Biochemist: The target is a peptidylprolyl isomerase from Alphaproteobacteria. Where does our 66-residue minibinder sit on it?

Target: MKTKSMILASAAAMMMLTLSACEKKAEGQVVAVVNGEEVSLQELNAELAGQNIPDSVDKKVLMKEVLQRVIDRKLLVQRAKEQGLDKDPEYLTQRRRLDENLLVGLLGKKAAASVKIPDGPTIDKFIAENPQMFAQRERYSLNQIQFDLPANPQRLSVLQKDKTLDAVAQSLDSLGIKYRRGTAVLDSATTPPAVMAQILKLPAGEPFIIPMNGKVYASVITGQQATPTPSEVARPAATEAIRRRDLAEISTKTLKQARDAAKIQYQPGYEPPAKTGAKGTAAPGAPAAAPGAEGAAAPALPAPEAAPAPAPAAN

Starting binder: MERVELEDDTLYLSEHGARIFFFLEKLLRRLLASDISTEEKTRQLKEMMEWFARQAGFEVEVEYKG

Structure prediction before any mutation:
């Protein structure tokens, strides 16, 4: 068996030479070598991707500065590998999630490129059919109580009897649930008409409750302001809304088709809760509300931004 | 499907739908009590349930039997 010395080395060297030639064909120009690791011009250009570089900037100086940052990063990565961090189970898990998120994002980008720009009649029809987004747009000021979704959300059923935010606070105190007070805006341009209509039918001061991203928001309307979308921005806003709707439809259909064609097997104890054989699924780009994610400062509002109708041009 | 009985109406909800029902029950009861057709109630109920589920991060199915 002549596998290790001459033949594998020579055949591997010939294949290595062939592979090296292929690697050189696939690589761009090498601009630096960091402990034997090549930095290509393609890699350097990728660092600038998506940046607007004014013509007044000396690109040669910029490229040299960017190269130093790339080199510094590669040196630190090499140190992390020397410490075995690239074999850490947490690193491997997080890297897999990042890779998956990247691929799903690229799939979404390809789908977005297939969305057509709507024609004028389609835009005009959309505006006419959605007055709450345009001529009859309203913004409602909210006072809110915000808290983390408990492990057993059925404990919150008592909140449906509460007729004021202060009553909600008292109920949360009795349940031992910590909460914060805040303010927000409910915008008719981003809230489905059916939802808006039912919220507006509540007695003044009576709270409505929305779960969102692992949190719960109990809100009351404290004011309203007519904010009609100006006619000069209505058509661009409608165009964007139509394209976003069309993309959402494509994305939903893609997932449904993938699930319908899939063979999905579960280990005991991991079956979908209670609903077997149903085709209702969590959206792939929206992770299930994972408990335990602690939010940053609450700057925004739980305004329902994931509405199928995007907000018209801001005022 | 979970069966939820409201006064004169019955809802059939997926498990995720049943989980969010507690948050929007007040609004659903008002919708079902309104003077609109069963067809329109079904459409609006689906729209409301789907929107609330999306805020919470999942998908639902609902059937309404007036």
């Amino acid at each position: 068996m002549k596998t290790k010395s001459m033949i594998l080395a020579s055949a591997a060297a010939m294949m290595m030479l062939t592979l090296s030639a292929c690697e050189k064909k696939a690589e761009g120009q090498v601009v630096a070598v960091v402990n034997g690791e090549e930095v290509s011009l393609q890699e350097l250009n990728a660092e600038l991707a998506g940046q607007n570089i004014p013509d007044s900037v000396d690109k040669k100086v910029l490229m040299k500065e960017v190269l130093q940052r790339v080199i510094d990063r590669k040196l630190l990565v090499q140190r992390a590998k020397e410490q075995g961090l690239d074999k850490d189970p947490e690193y491997l898990t997080q890297r897999r999630r990042l890779d998956e998120n990247l691929l799903v994002g690229l799939l979404g980008k390809k789908a977005a490129a297939s969305v057509k720009i709507p024609d004028g009649p389609t835009i005009d029809k959309f505006i006419a059919e959605n007055p709450q987004m345009f001529a009859q747009r309203e913004r409602y000021s909210l006072n809110q109580i915000q808290f983390d979704l408990p492990a057993n959300p059925q404990r919150l059923s008592v909140l449906q009897k509460d007729k004021t935010l202060d009553a909600v606070a008292q109920s949360l105190d009795s349940l031992g649930i910590k909460y914060r007070r805040g303010t927000a805006v409910l915008d008719s341009a981003t809230t489905p008409p059916a939802v808006m209509a039912q919220i507006l039918k509540l007695p003044a001061g009576e709270p409505f409750i929305i779960p969102m991203n692992g949190k719960v928001y109990a809100s009351v309307i404290t004011g309203q302001q007519a904010t009609p979308t100006p006619s000069e921005v209505a058509r661009p806003a409608a165009t964007e809304a139509i394209r976003r709707r069309d993309l959402a439809e494509i994305s939903t259909k893609t997932l449904k088709q993938a699930r319908d064609a899939a063979k999905i097997q579960y280990q005991p104890g991991y079956e979908p809760p209670a609903k077997t054989g149903a085709k209702g699924t969590a959206a792939p780009g929206a992770p299930a509300a994972a408990p335990g994610a602690e939010g940053a400062a609450a700057p925004a509002l739980p305004a329902p931004e994931a509405a199928p109708a995007p907000a018209p041009a801001a005022n | 499907m979970e069966r939820v009985e409201l006064e004169d109406d019955t809802l059939y909800l997926s498990e995720h739908g049943a989980r969010i029902f507690f948050f929007l029950e007040k609004l659903l009861r008002r919708l079902l009590a309104s003077d609109i057709s069963t067809e329109e109630k079904t459409r609006q109920l689906k729209e409301m349930m789907e929107w609330f589920a999306r805020q919470a991060g999942f998908e639902v199915e609902v059937e309404y039997k007036g």

Structural biologist: Two binder helices cover a largely hydrophobic patch of target strands and helices, with polar residues around its rim. All structures and binding changes here are computed predictions, not measurements.

Biochemist: What does L24D+L27K do in the binder's first helix?

Structural biologist: It is predicted to bind far more weakly. Binder Leu27 lay against target Gln198, Ile199 and Leu202, while Leu24 grazed target Gln160. The variant cannot be placed reliably. Charges probably suit this greasy surface badly, though neither substitution is tested alone.

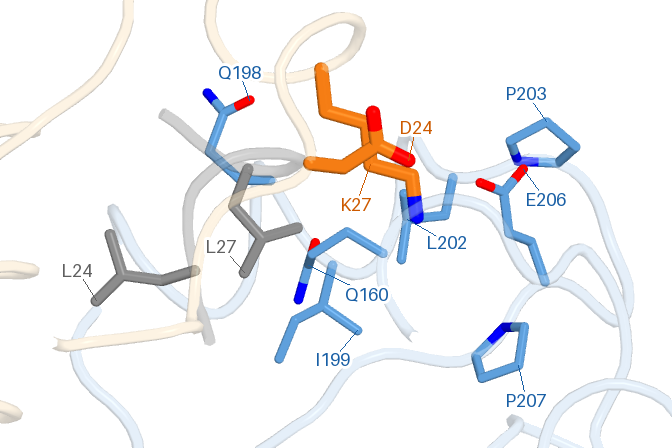
L24D+L27K laid onto the earlier pose near target Gln160, Ile199 and Leu202, with old side chains gray, new ones orange and target residues blue. Here and below, any dashes link polar atoms that lie close in one sampled model; the discussion ignores those that don't recur across predictions.

Biochemist: And R30V, further along that helix?

Structural biologist: The score is about level. Binder Arg30 touched target Leu202, and valine meets Lys201 instead, apparently an even trade.

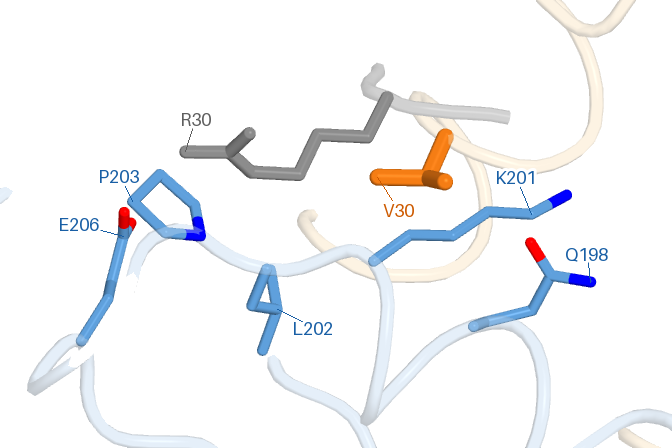
R30V beside target Lys201 and Leu202.

Biochemist: What about F22A+W51F, one in each helix?

Structural biologist: That is a poorer predicted binder. Alanine loses Phe22's packing against target Gln154 and Ser157. Phenylalanine at 51 keeps target Pro192 and Val195 but loses Thr191 and Ile210. Either reduction in covered surface could be responsible.

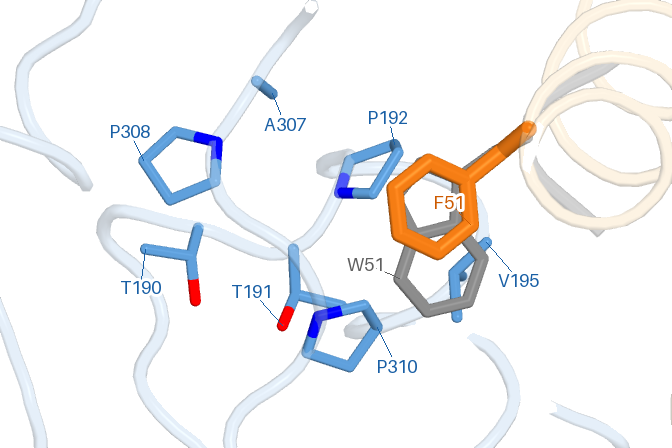
W51F near target Thr191, Pro192 and Val195.

Biochemist: How does R19I+F22Y fare?

Structural biologist: Predicted binding hardly changes. In the first helix, Ile19 reaches target Pro153 where arginine had no stable partner. Tyr22 hydrogen-bonds to target Gln154 but gives up Ser157.

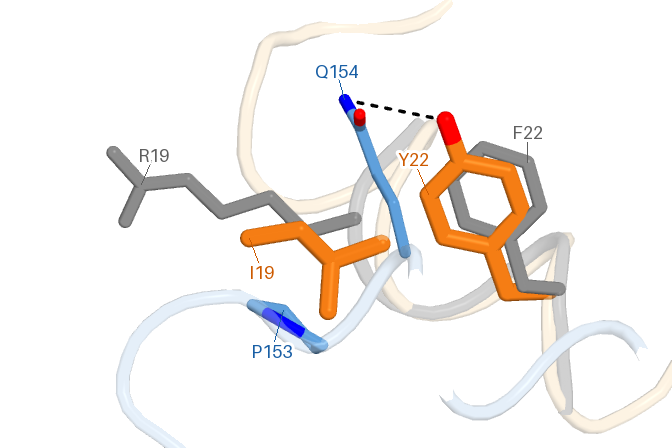
R19I+F22Y near target Pro153 and Gln154, with the old binder laid onto the new pose.

Biochemist: What happens with K26L?

Structural biologist: It is far inferior by the score. From the first helix, Lys26 formed a salt bridge with target Glu206 and a hydrogen bond to the backbone of Pro207. Leucine's side chain can make neither, which may be why no dependable pose emerges.

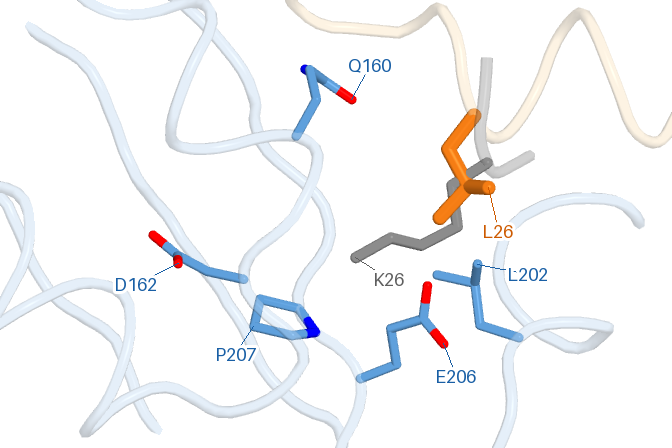
K26L near target Gln160, Glu206 and Pro207.

Biochemist: And E7G+S34D, in the binder's loops?

Structural biologist: This variant is predicted to bind more tightly and becomes the running best. Ser34 only brushed target Lys201, whereas aspartate forms a salt bridge with it and a hydrogen bond to Gln198. Position 7 has no lasting contact either way, so the new charge pair is the likelier cause, though it is not isolated.

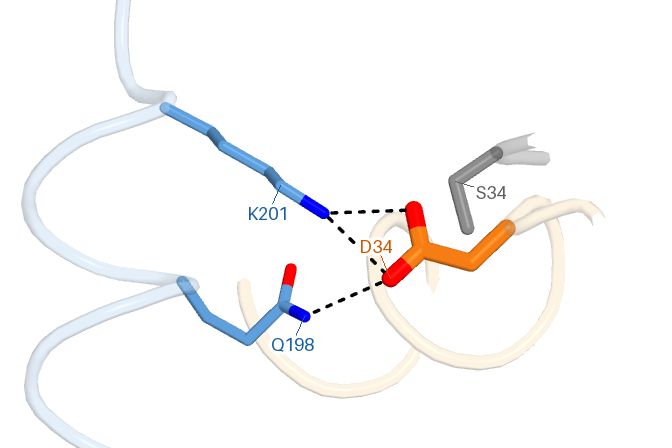
S34D beside target Gln198 and Lys201.

Biochemist: What does D9W do on top of that?

Structural biologist: It gives a far better predicted binder and is carried forward. Neither residue at this second-strand position holds a target contact, so there is no direct explanation. The pose shifts, with binder Arg19 gaining target Ala151 and Pro153, and binder Ile20 gaining Leu149, while some contacts with target Gln160 disappear. The effect may be indirect.

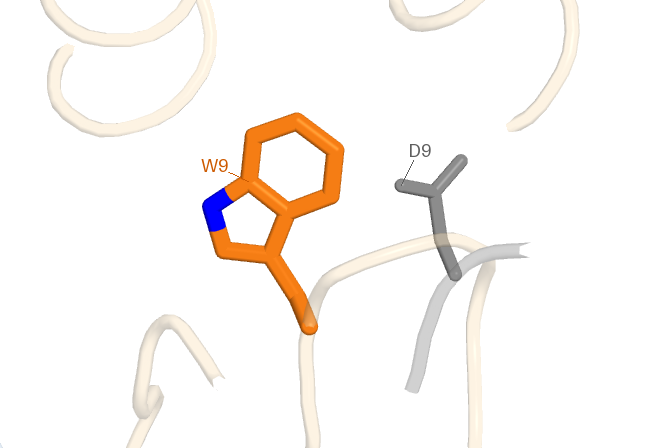
D9W with the old binder laid onto the new pose and no target residue close enough to draw.

Biochemist: How about E61V, in the third strand?

Structural biologist: It roughly ties the running best. Valine drops Glu61's contact with target Thr276, suggesting that contact matters little.

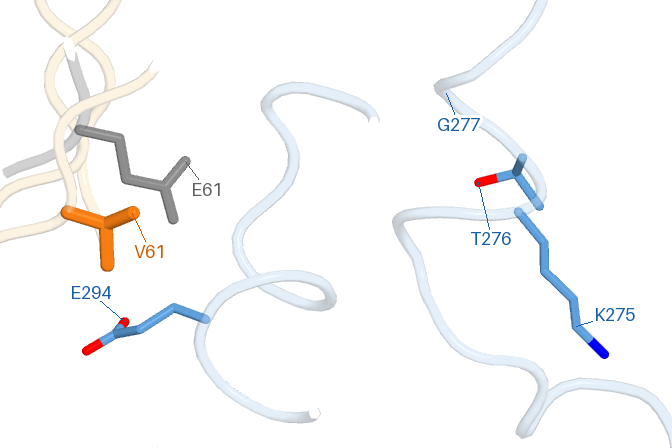
E61V near target Lys275 and Thr276.

Biochemist: What comes of R30L?

Structural biologist: The variant is predicted to bind much more weakly. Arg30 rested against target Leu202, and with leucine the binder has no convincing placement. Since valine was tolerated in the starting design, neither lost charge nor the contacts readily explain this.

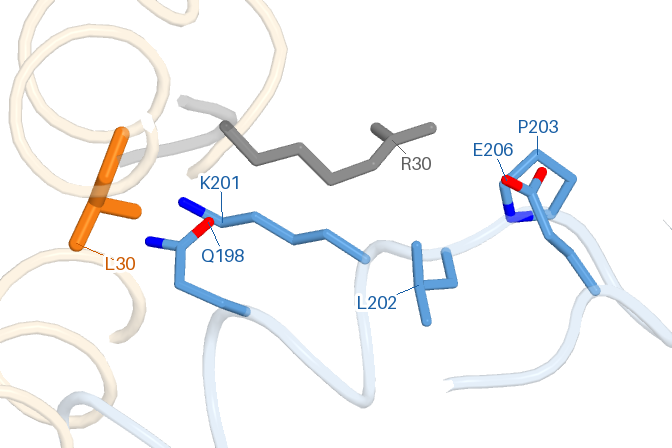
R30L laid onto the earlier pose near target Lys201, Leu202 and Glu206.

Biochemist: And F23V+L31N, both in the first helix?

Structural biologist: By the score, it is greatly inferior. Phe23 nestled among target Leu156, Ile209, Pro211 and Val216, and valine no longer reaches Val216. Asn31 retains leucine's contacts with target Gln198 and adds a hydrogen bond. An underfilled pocket is plausible, but asparagine, a poor helix former, could contribute.

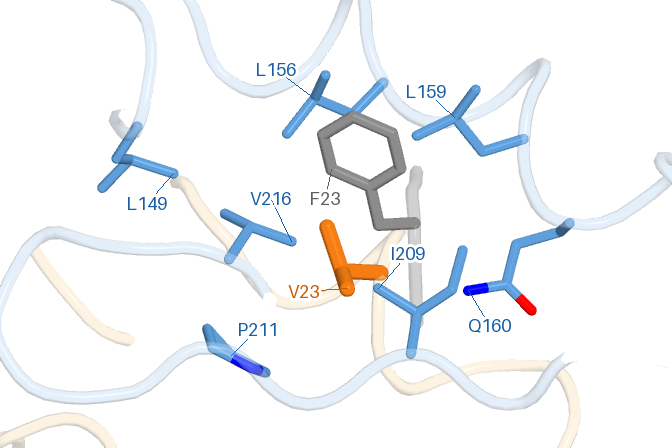
F23V among target Leu156, Ile209, Pro211 and Val216.

Biochemist: What does R19Y+E61A give?

Structural biologist: An equivalent predicted binder. Tyr19 keeps target Pro153 but loses arginine's hydrogen bond to the Ala151 backbone, and Ala61 lets go of target Thr276. Neither lost contact seems essential.

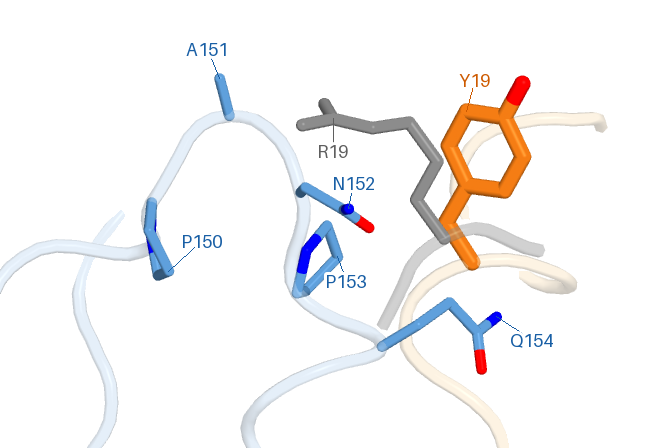
R19Y near target Ala151 and Pro153.

Biochemist: And L24M?

Structural biologist: The score stays about the same. In the running best, Leu24 touches target Pro211. Methionine loses that contact while binder Gln55 gains target Met212, perhaps compensating.

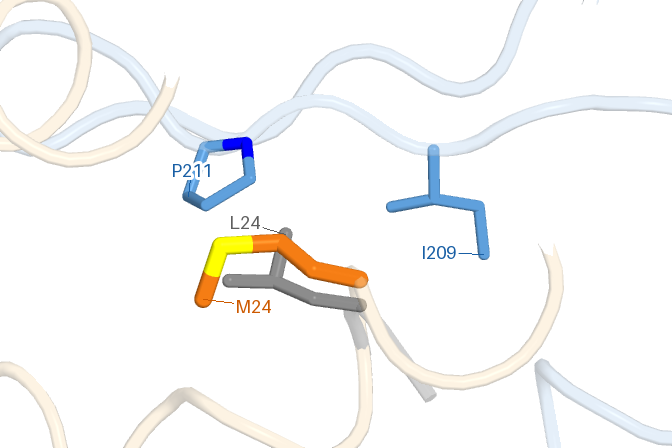
L24M near target Ile209 and Pro211.

Biochemist: How does L31V compare?

Structural biologist: Predicted binding is similar. Valine still leans on target Gln198, although the backbone hydrogen bond goes, so a smaller side chain appears sufficient.

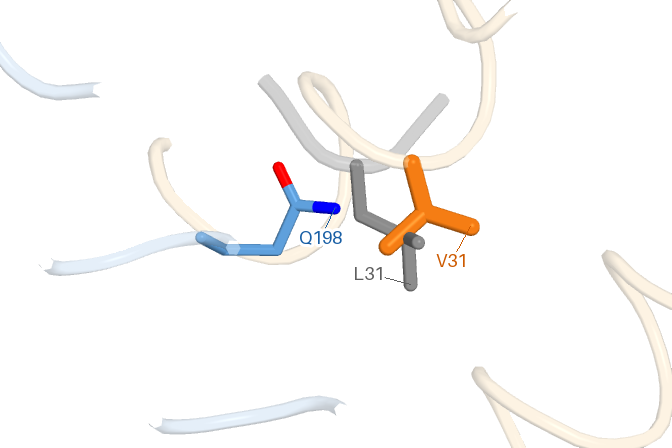
L31V beside target Gln198.

Biochemist: What about F22Q+L27V?

Structural biologist: It is neither superior nor inferior by the score. Gln22 exchanges aromatic packing for hydrogen bonds to the backbone of target Pro153 and Ser157. Val27 only skims target Gln198 and Phe208, losing Ile199 and Leu202. The new polar contacts may offset the lost packing.

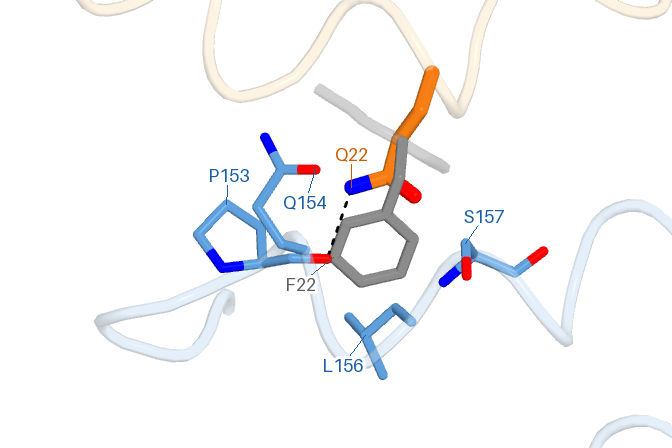
F22Q near target Pro153, Gln154, Leu156 and Ser157.

Biochemist: And H16W+R30S, toward opposite ends of the first helix?

Structural biologist: Expected binding is essentially unchanged. Trp16 settles against target Leu149, which histidine scarcely reached. Ser30 swaps arginine's contact with target Leu202 for hydrogen bonds to Gln198 and Lys201, reasonable partners for a small polar residue.

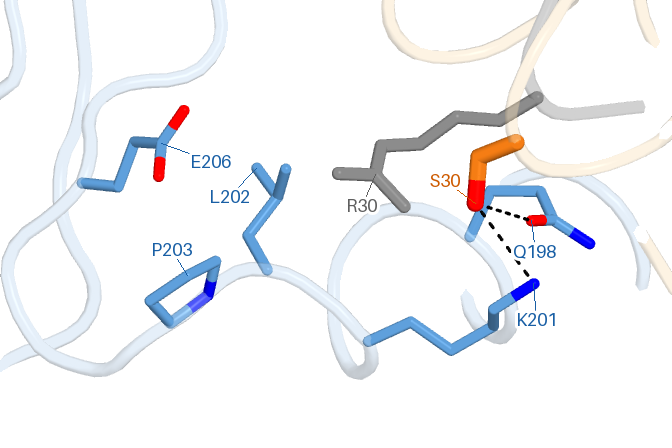
R30S near target Gln198, Lys201 and Leu202.

Biochemist: What happens with F23M?

Structural biologist: It scores on a par with the running best. Methionine loses a backbone hydrogen bond to target Gln160 but keeps phenylalanine's hydrophobic partners, including Val216. That suggests reach matters more here than an aromatic ring.

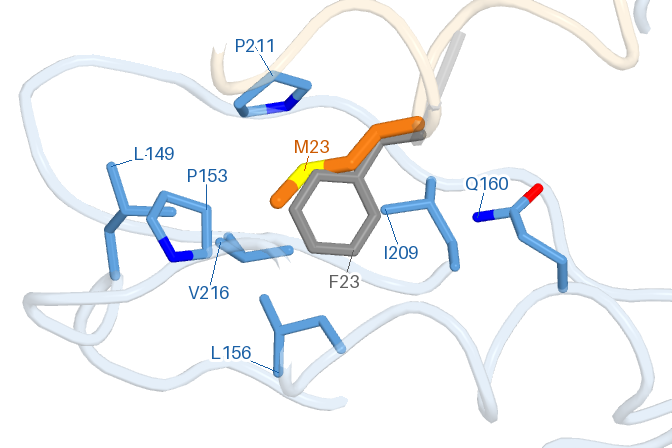
F23M among target Leu156, Ile209, Pro211 and Val216.

Biochemist: And L31M+E47D?

Structural biologist: It is predicted to bind about as tightly. Met31 stays against target Gln198 without the backbone hydrogen bond. In the second helix, the shorter Asp47 loses target Ala194 and hardly reaches Pro192. Binder Trp51 gains a hydrogen bond to the target's Thr190 backbone, possibly balancing this.

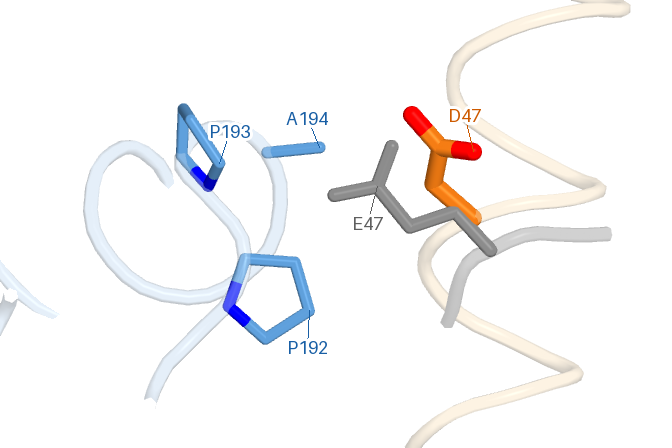
E47D near target Pro192, Pro193 and Ala194.

Biochemist: Which design is best overall?

Structural biologist: The one carrying E7G+D9W+S34D, a far better predicted binder than the start: MERVELGDWTLYLSEHGARIFFFLEKLLRRLLADDISTEEKTRQLKEMMEWFARQAGFEVEVEYKG

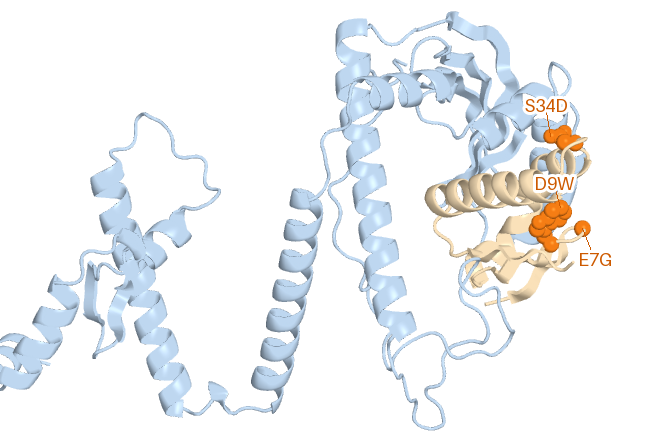
The final complex, with the target pale blue, the binder pale orange and the side chains changed by E7G+D9W+S34D as orange spheres.

Biochemist: So what does this target want from a binder?

Structural biologist: The predictions favor a hydrophobic center with matched charges at its edge. Binder position 23 suits a long nonpolar side chain, phenylalanine or methionine, reaching target Val216. Position 27 suits a nonpolar one, and Trp51 covers target Pro192, Val195 and Ile210. At the rim, they favor binder Lys26 facing target Glu206 and probably Asp34 facing target Lys201. Binder Trp9 is strongly favored without a steady contact of its own.

Binder positions 16, 19, 31, 47 and 61 tolerate some change. The predictions argue against leucine at 26 or 30 and, from paired substitutions only, against charging 24 and 27, shrinking 22 and 51 together, or combining Val23 with Asn31.